# Side-chain choices in a minibinder for a UPF0147 family protein

The target, a UPF0147 family protein from a Candidatus Woesearchaeota archaeon: MTDAIAEAILALEELKEDTNLPKNMKQKIMQIITDLQTKGKSSLSISKIVNALEEISEDMNLQSYTRTQLFNIVSILEAV

The starting design, an 84-residue minibinder: SEAVKKIARAYRADFFNYLAKELKGTTIDVNKLQLDFMKDAKEIVKQLEKESPVVDEAKLRAKLSALAAEHKALVQKLLAEYNN

Co-folded model of the target and the binder:
Amino acid sequence: MTDAIAEAILALEELKEDTNLPKNMKQKIMQIITDLQTKGKSSLSISKIVNALEEISEDMNLQSYTRTQLFNIVSILEAV
Amino acid sequence: SEAVKKIARAYRADFFNYLAKELKGTTIDVNKLQLDFMKDAKEIVKQLEKESPVVDEAKLRAKLSALAAEHKALVQKLLAEYNN
């Protein structure tokens, strides 16, 4: 597991623990963590995960902190 | 294209971190400012992709940089009004 993927997983785990996230958002984050743990080495897999995170971040009802952290995670993954 | 998406995402991340730092401790609506920037950035990308099948990355960076400067100027105005 690369340092960037490990860092992204840790940040996503932290967001998953946020009690203010809607249940469907938590479920999407859990799937992304699983995908990173099992699939996350190819540029195609990373690109799909980044697109999924971006889609989550476009929810108008997210707290601004959550959206900021999601984009920081995207930046980490795009450096891979 | 992936290169265009990567550039746009970097500018969004930079702007969101700027908002978090500048507006810490205020009641200013950071969510609205985030959504406004995302909308305008997406429109820039959309327009450039309509103009050319291969987006000029330097032109994209220039337009996103100008957008960020415009939004940062608005944020500083809001912050000045908030502090007065």

The site on the target is mostly helical. It includes the acidic Glu54, Glu58 and Glu78, the aromatic Phe71, the basic Arg67, a loop residue, Met60, and polar side chains such as Asn51, Ser64, Thr68, Asn72 and Ser75. The binder meets this surface with its first and second helices.

All structures and binding effects described here are computed predictions, not measurements. Each round tests a mutation in the binder against the parent, meaning the best design so far.

## The binder's two contact helices

In round 1, with Leu35→Met in place, the binder is predicted to roughly match the parent. Leu35, on helix 2, rests against the target's Met60 and Arg67, and methionine keeps both partners. The binder's Arg9 also picks up contact with the target's Phe71. Two hydrophobic side chains of similar size seem to serve equally here, and the parent keeps leucine.

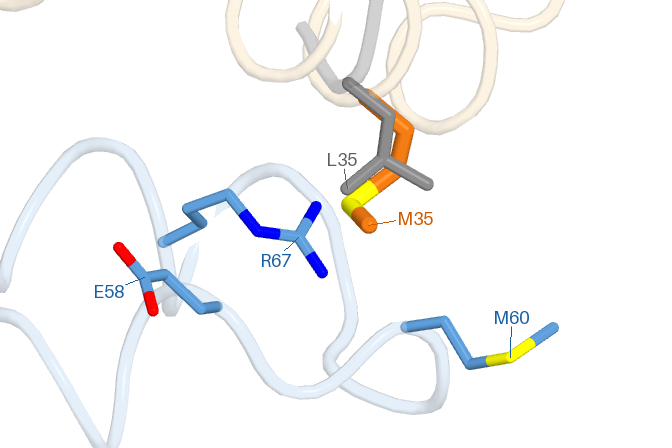
Leu35→Met beside the target's Glu58, Met60 and Arg67, with the old side chain gray, the new one orange and target residues blue. Here and below, any dashes link polar atoms that lie close in one sampled model; the description keeps to bonds found in a majority of the models.

Round 2 tests Arg9→Lys, a variant expected to bind the target far less tightly than the parent. From helix 1, Arg9 lies against the target's Val50, Glu54, Val74 and Glu78, hydrogen-bonds to Asn51, and forms salt bridges with both glutamates. With lysine, the prediction finds no reliable binding arrangement. The charge is unchanged, so shape probably matters: arginine's broad guanidinium group can serve more partners at once than lysine's amino group.

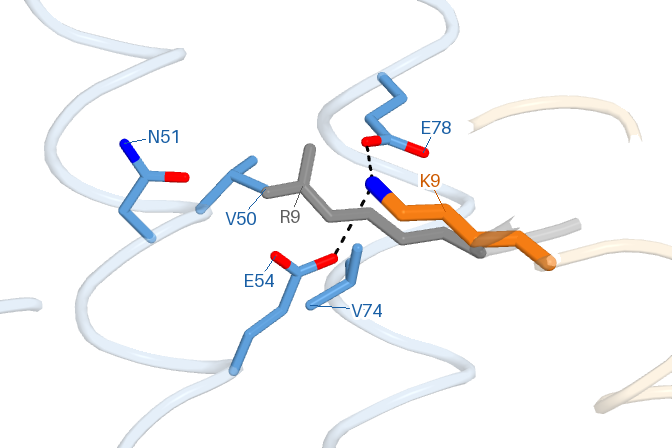
Arg9→Lys with the target's Val50, Asn51, Glu54, Val74 and Glu78.

In round 3, the Ala13→Arg change helps predicted binding. Alanine, on helix 1, only grazes the target's Phe71 and Ser75. Arginine settles against both and hydrogen-bonds to Ser75, while the binder's Arg9 gains contact with Phe71. The longer side chain likely covers surface that a methyl group leaves exposed. This variant becomes the parent.

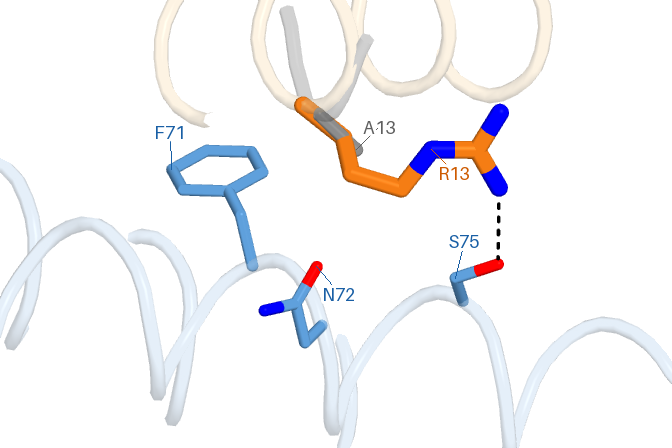
Ala13→Arg near the target's Phe71, Asn72 and Ser75.

Round 4 brings Asp14→Gly, and judged against the parent, the modelled hold on the target is looser. Neither residue makes lasting contact with the target, and the only contact gained is between the binder's Met38 and the target's Arg67, so contacts do not explain the loss. Glycine's flexible backbone may destabilize helix 1. Asp14 stays.

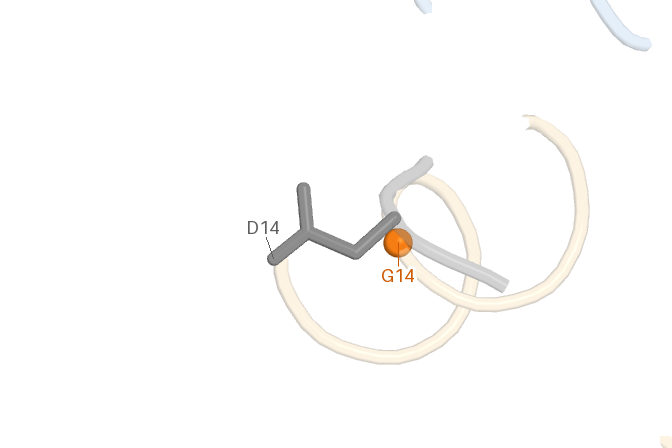
Asp14→Gly, with no target residue close enough to draw.

## Around the target's Ser64 and Arg67

In round 5, with Gln34→Asp in place, the binder is predicted to underperform the parent. Gln34, on helix 2, fits against the target's Ser64 and Arg67, with hydrogen bonds to the Ser64 backbone, Arg67 and Thr68. Aspartate exchanges all this for a salt bridge with Arg67.

The effects spread to helix 1. The binder's Arg12 gives up its salt bridge with the target's Glu54, hydrogen-bonds to Ser57, and comes near the like-charged Arg67. The binder's Glu2 loses its hydrogen bond to the target's Ser47, and Arg9 loses contact with Phe71. Shorter than glutamine and unable to donate side-chain hydrogen bonds, aspartate seems a poor substitute despite its complementary charge.

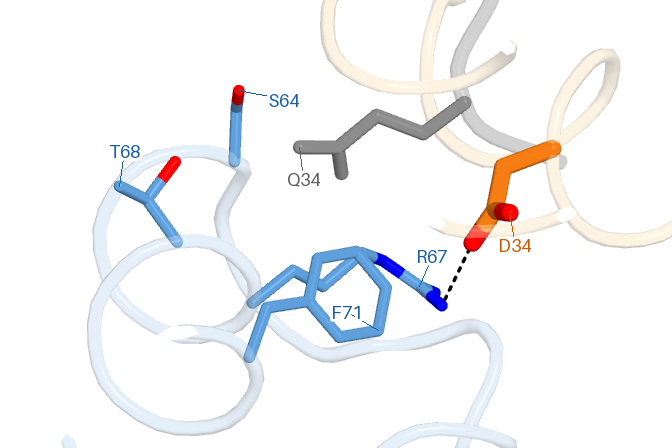
Gln34→Asp with the target's Ser64, Arg67, Thr68 and Phe71.

The Val30→Phe variant of round 6 is expected to bind about as well as the parent. Valine, on helix 2, leans on the target's Ser64, and the much larger phenylalanine does the same without finding another partner. There is apparently room for the ring but little use for it, so valine remains.

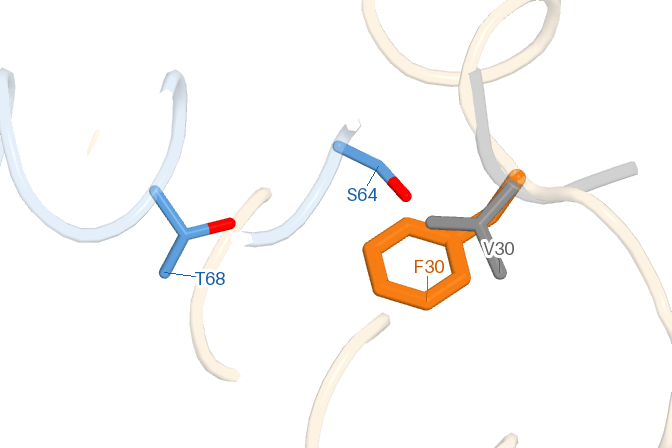
Val30→Phe near the target's Ser64 and Thr68.

## Helix 1, opposite the target's Glu54 and Phe71

In round 7, the Arg13→Asp change severely hurts predicted binding. Arginine covers the target's Phe71 and Ser75 and hydrogen-bonds to the serine, whereas the aspartate variant yields no trustworthy model of the complex. A short carboxylate is a poor partner for an aromatic ring, and its charge may also be unwelcome on a target face that already carries several glutamates.

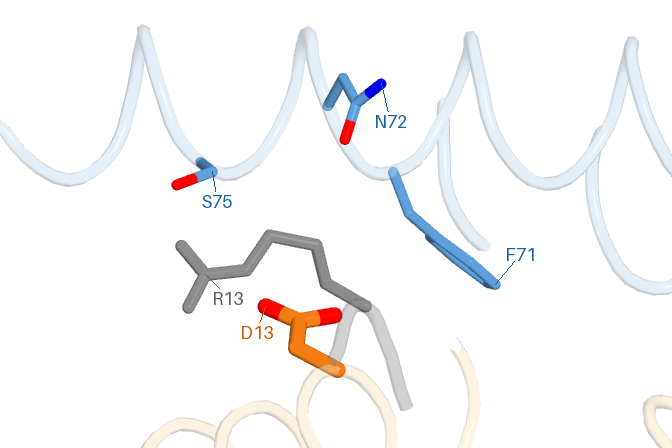
Arg13→Asp beside the target's Phe71, Asn72 and Ser75.

Round 8 tries Arg13→Ser, and the variant's computed hold is looser than the parent's. Serine merely brushes the target's Phe71, Asn72 and Ser75, giving up arginine's packing and hydrogen bond. It resembles the original alanine: small and neutral, it allows the complex to form but seems too short to contribute much.

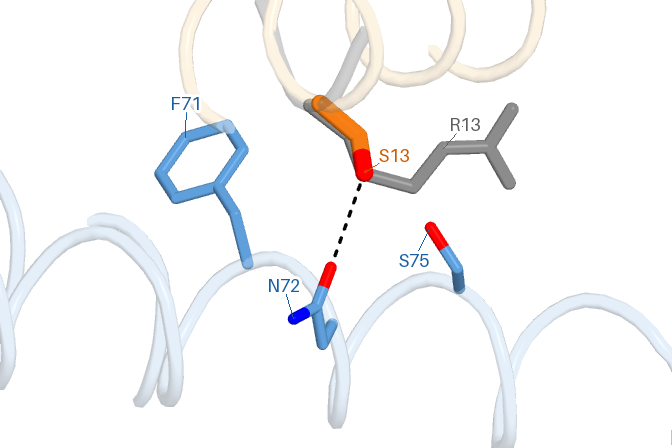
Arg13→Ser opposite the target's Phe71, Asn72 and Ser75.

In round 9, with Lys5→Thr in place, the binder is modelled as weaker than the parent. Lysine only skims the target's Asn51, and threonine only skims Glu54. Nearby, however, the binder's Glu2 loses its hydrogen bond to the target's Ser47, and Arg9 slips off Phe71. Threonine branches close to the backbone and is a poor helix former, so it may disturb the start of helix 1.

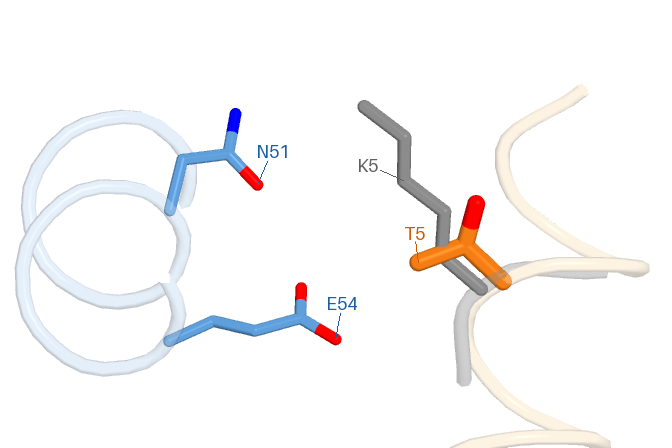
Lys5→Thr near the target's Asn51 and Glu54.

Round 10 returns to Arg9→Lys, now alongside Arg13, and the variant is expected to bind much less tightly than the parent. Here Arg9 rests on the target's Val50, Glu54 and Phe71, hydrogen-bonds to Asn51, and pairs with the charges of Glu54 and Glu78. Lysine again leaves the complex without a dependable model. The arginine at binder position 13 apparently cannot make up for losing this network.

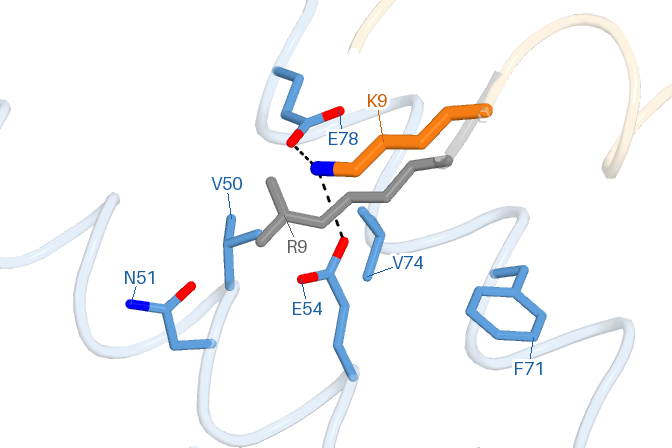
Arg9→Lys among the target's Val50, Asn51, Glu54, Phe71, Val74 and Glu78.

In round 11, the Arg13→Glu change is very damaging to predicted binding. In place of arginine's contacts with the target's Phe71 and Ser75, there is no convincing docked structure. Glutamate reaches farther than aspartate and fares just as badly, while the smaller serine still docks. Together these results point to negative charge as the likely problem.

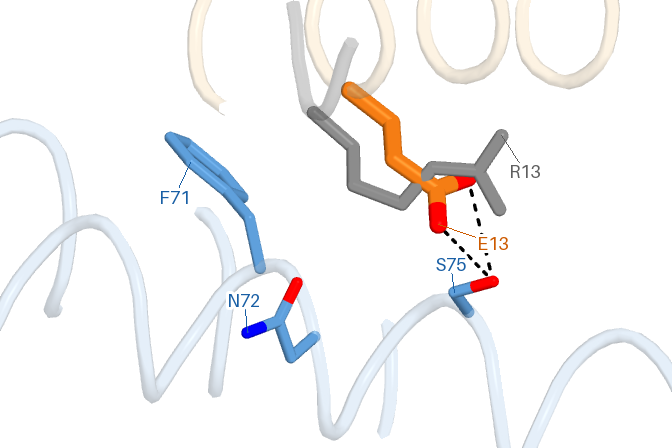
Arg13→Glu facing the target's Phe71, Asn72 and Ser75.

Round 12 introduces Arg12→Met, and judged against the parent, the predicted hold is far firmer. Arg12 forms a salt bridge with the target's Glu54 and lies against Phe71. Methionine keeps only the contact with the ring, so the design improves while losing a salt bridge.

One plausible reading is that Glu54 already has a partner in the binder's Arg9, and that a flexible, nonpolar side chain suits Phe71 better, with no charge to strip of water. The mutation may also relieve repulsion among the arginines of helix 1. The contacts alone cannot settle this. The new parent carries Arg12→Met + Ala13→Arg.

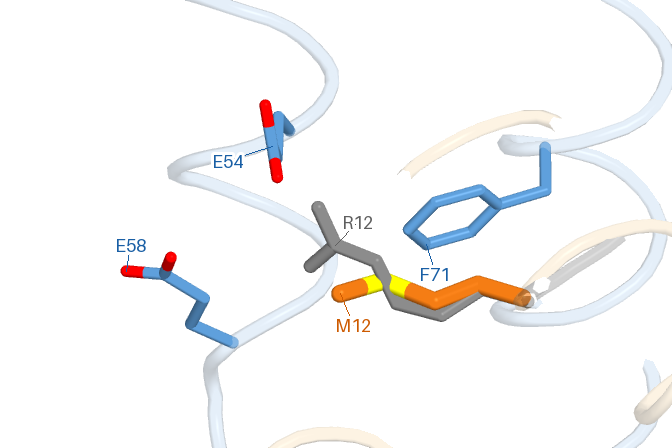
Arg12→Met with the target's Glu54, Glu58 and Phe71.

## Binder surface away from the site

In round 13, with Lys59→Glu in place, the binder is predicted to perform much like the parent. This position is on helix 3, and neither side chain makes steady contact with the target. Even a charge reversal seems to matter little here, and the mutation is not kept.

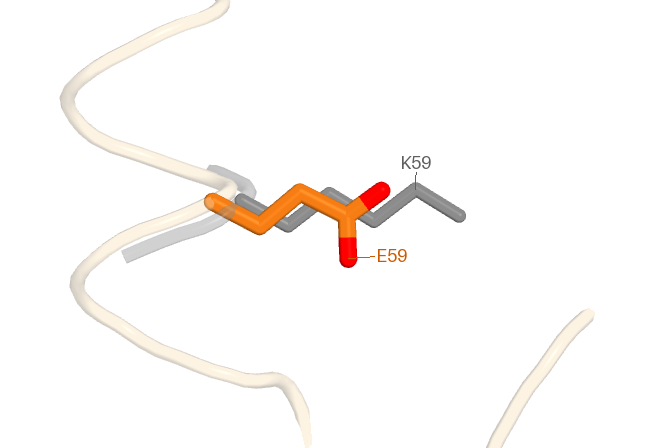
Lys59→Glu, with no target residue near enough to show.

The Gln47→Gly variant of round 14 should, by prediction, bind about as well as the parent. The binder's residue 47 is on helix 2 and has no persistent target contact before or after. Compare glycine at binder position 14, where the cost may reflect its place among the contact residues of helix 1. Glutamine stays.

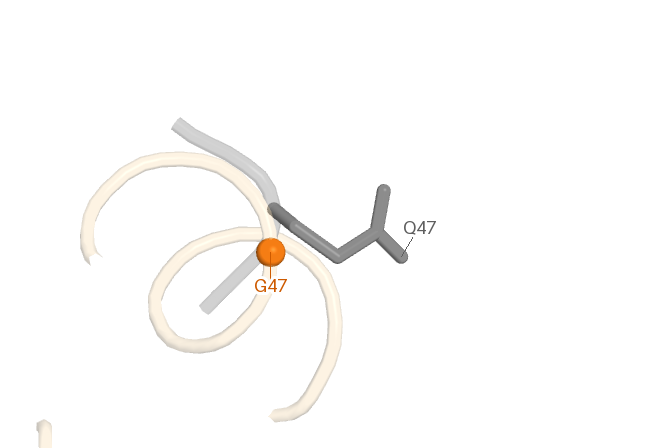
Gln47→Gly in the binder, with no target residue within drawing range.

## Along the target's helices and the Met60 loop

In round 15, the Arg13→Leu change is roughly neutral for predicted binding. Leucine keeps contact with the target's Phe71 and adds Asn72, but gives up Ser75 and its hydrogen bond. Elsewhere, the binder's Lys6 loses a hydrogen bond to the target's Glu78 backbone, and Arg9 loses its contact with Val50 and its hydrogen bond to Asn51.

Hydrophobic packing perhaps offsets these losses. At least with Met12 present, position 13 seems not to require a positive charge: what arginine and leucine share is enough bulk to cover Phe71 without an acidic group. The parent retains arginine.

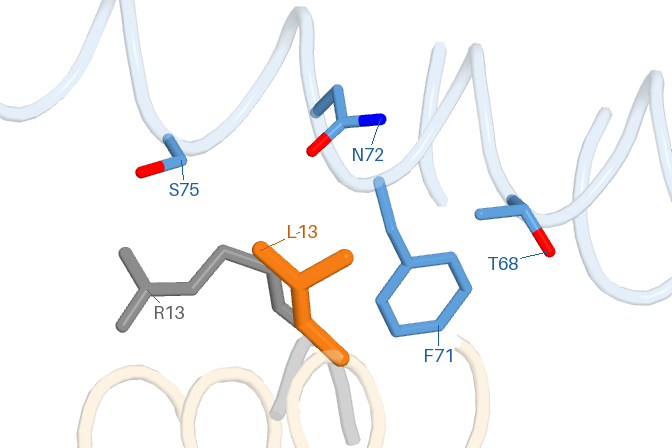
Arg13→Leu beside the target's Thr68, Phe71, Asn72 and Ser75.

Round 16 tests Gln34→Leu, whose modelled hold is far looser than the parent's. Leucine has comparable bulk but cannot make glutamine's hydrogen bonds to the target's Ser64 backbone, Arg67 and Thr68, and no credible complex emerges. Taken with the aspartate result, this suggests that the position needs both glutamine's reach and an amide that can donate and accept hydrogen bonds.

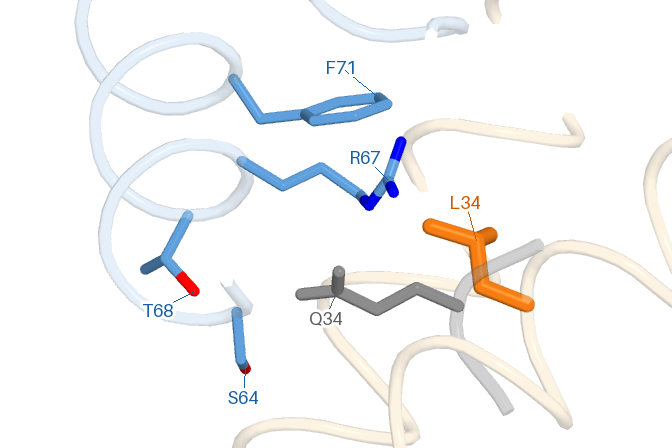
Gln34→Leu among the target's Ser64, Arg67, Thr68 and Phe71.

In round 17, with Asn31→His in place, the binder is expected to fall short of the parent. Asparagine, on helix 2, hydrogen-bonds to the target's Met60 backbone and to Arg67; histidine keeps only the backbone bond. The binder's Leu35 also loses contact with Arg67, as do Lys6 with the Glu78 backbone and Arg9 with Val50. The bulkier ring may fit poorly beside Arg67 and shift the binder, so asparagine stays.

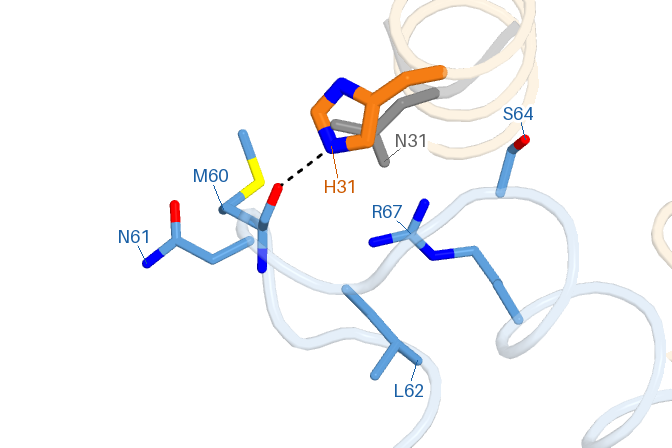
Asn31→His near the target's Met60, Asn61, Leu62, Ser64 and Arg67.

The Lys5→Leu variant of round 18 is predicted to bind about as tightly as the parent. Lysine's glancing contact with the target's Asn51 disappears, and leucine forms no stable contact of its own. Both favor helices, unlike threonine, which fits the idea that this position mainly supports helix 1, although threonine was tested in an earlier parent. Lysine is kept.

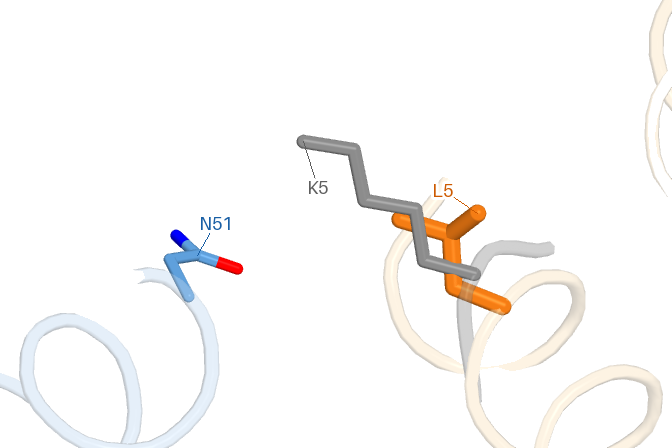
Lys5→Leu near the target's Asn51.

In round 19, the Asn17→Asp change hurts computed binding. Asparagine, on helix 1, hydrogen-bonds to the target's Asn72, whereas aspartate loses that bond and only grazes Thr68. The two are nearly identical in shape, so the likely cause is the missing amide donor, the added negative charge, or both. Asn17 remains.

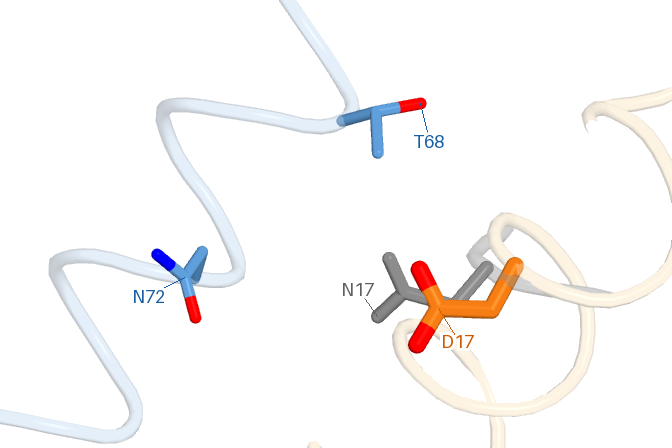
Asn17→Asp with the target's Thr68 and Asn72.

## What this target wants from a binder

The best design overall carries Arg12→Met + Ala13→Arg. Its interface is modelled with confidence, and it is predicted to bind far better than the starting design.

Its sequence: SEAVKKIARAYMRDFFNYLAKELKGTTIDVNKLQLDFMKDAKEIVKQLEKESPVVDEAKLRAKLSALAAEHKALVQKLLAEYNN

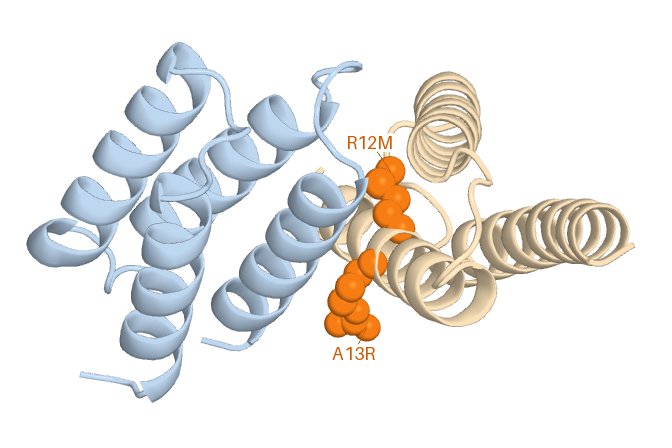
The whole final complex, with the target pale blue, the binder pale orange and the side chains that differ from the start as orange spheres.

On helix 1, the predictions favor arginine at binder position 9, linking the target's Asn51, Glu54 and Glu78. Around the target's Phe71 they favor substantial side chains: methionine over arginine at position 12, and arginine or leucine at 13. Position 17 does better with asparagine, which bonds to the target's Asn72, than with aspartate.

On helix 2, they favor the amides Asn31 and Gln34, which hydrogen-bond to the target's backbone and Arg67. Position 35 accepts leucine or methionine against the target's Met60, and position 30 accepts valine or phenylalanine. The binder's Glu2, Lys6, Phe16, Met38 and Lys42 also contact the target, but their importance is untested.

The predictions argue against lysine at binder position 9, acidic or small residues at 13, aspartate or leucine at 34, histidine at 31, and the poor helix formers threonine at 5 and glycine at 14. Above all, they favor covering the target's Phe71 while preserving the polar networks around the binder's Arg9 and Gln34.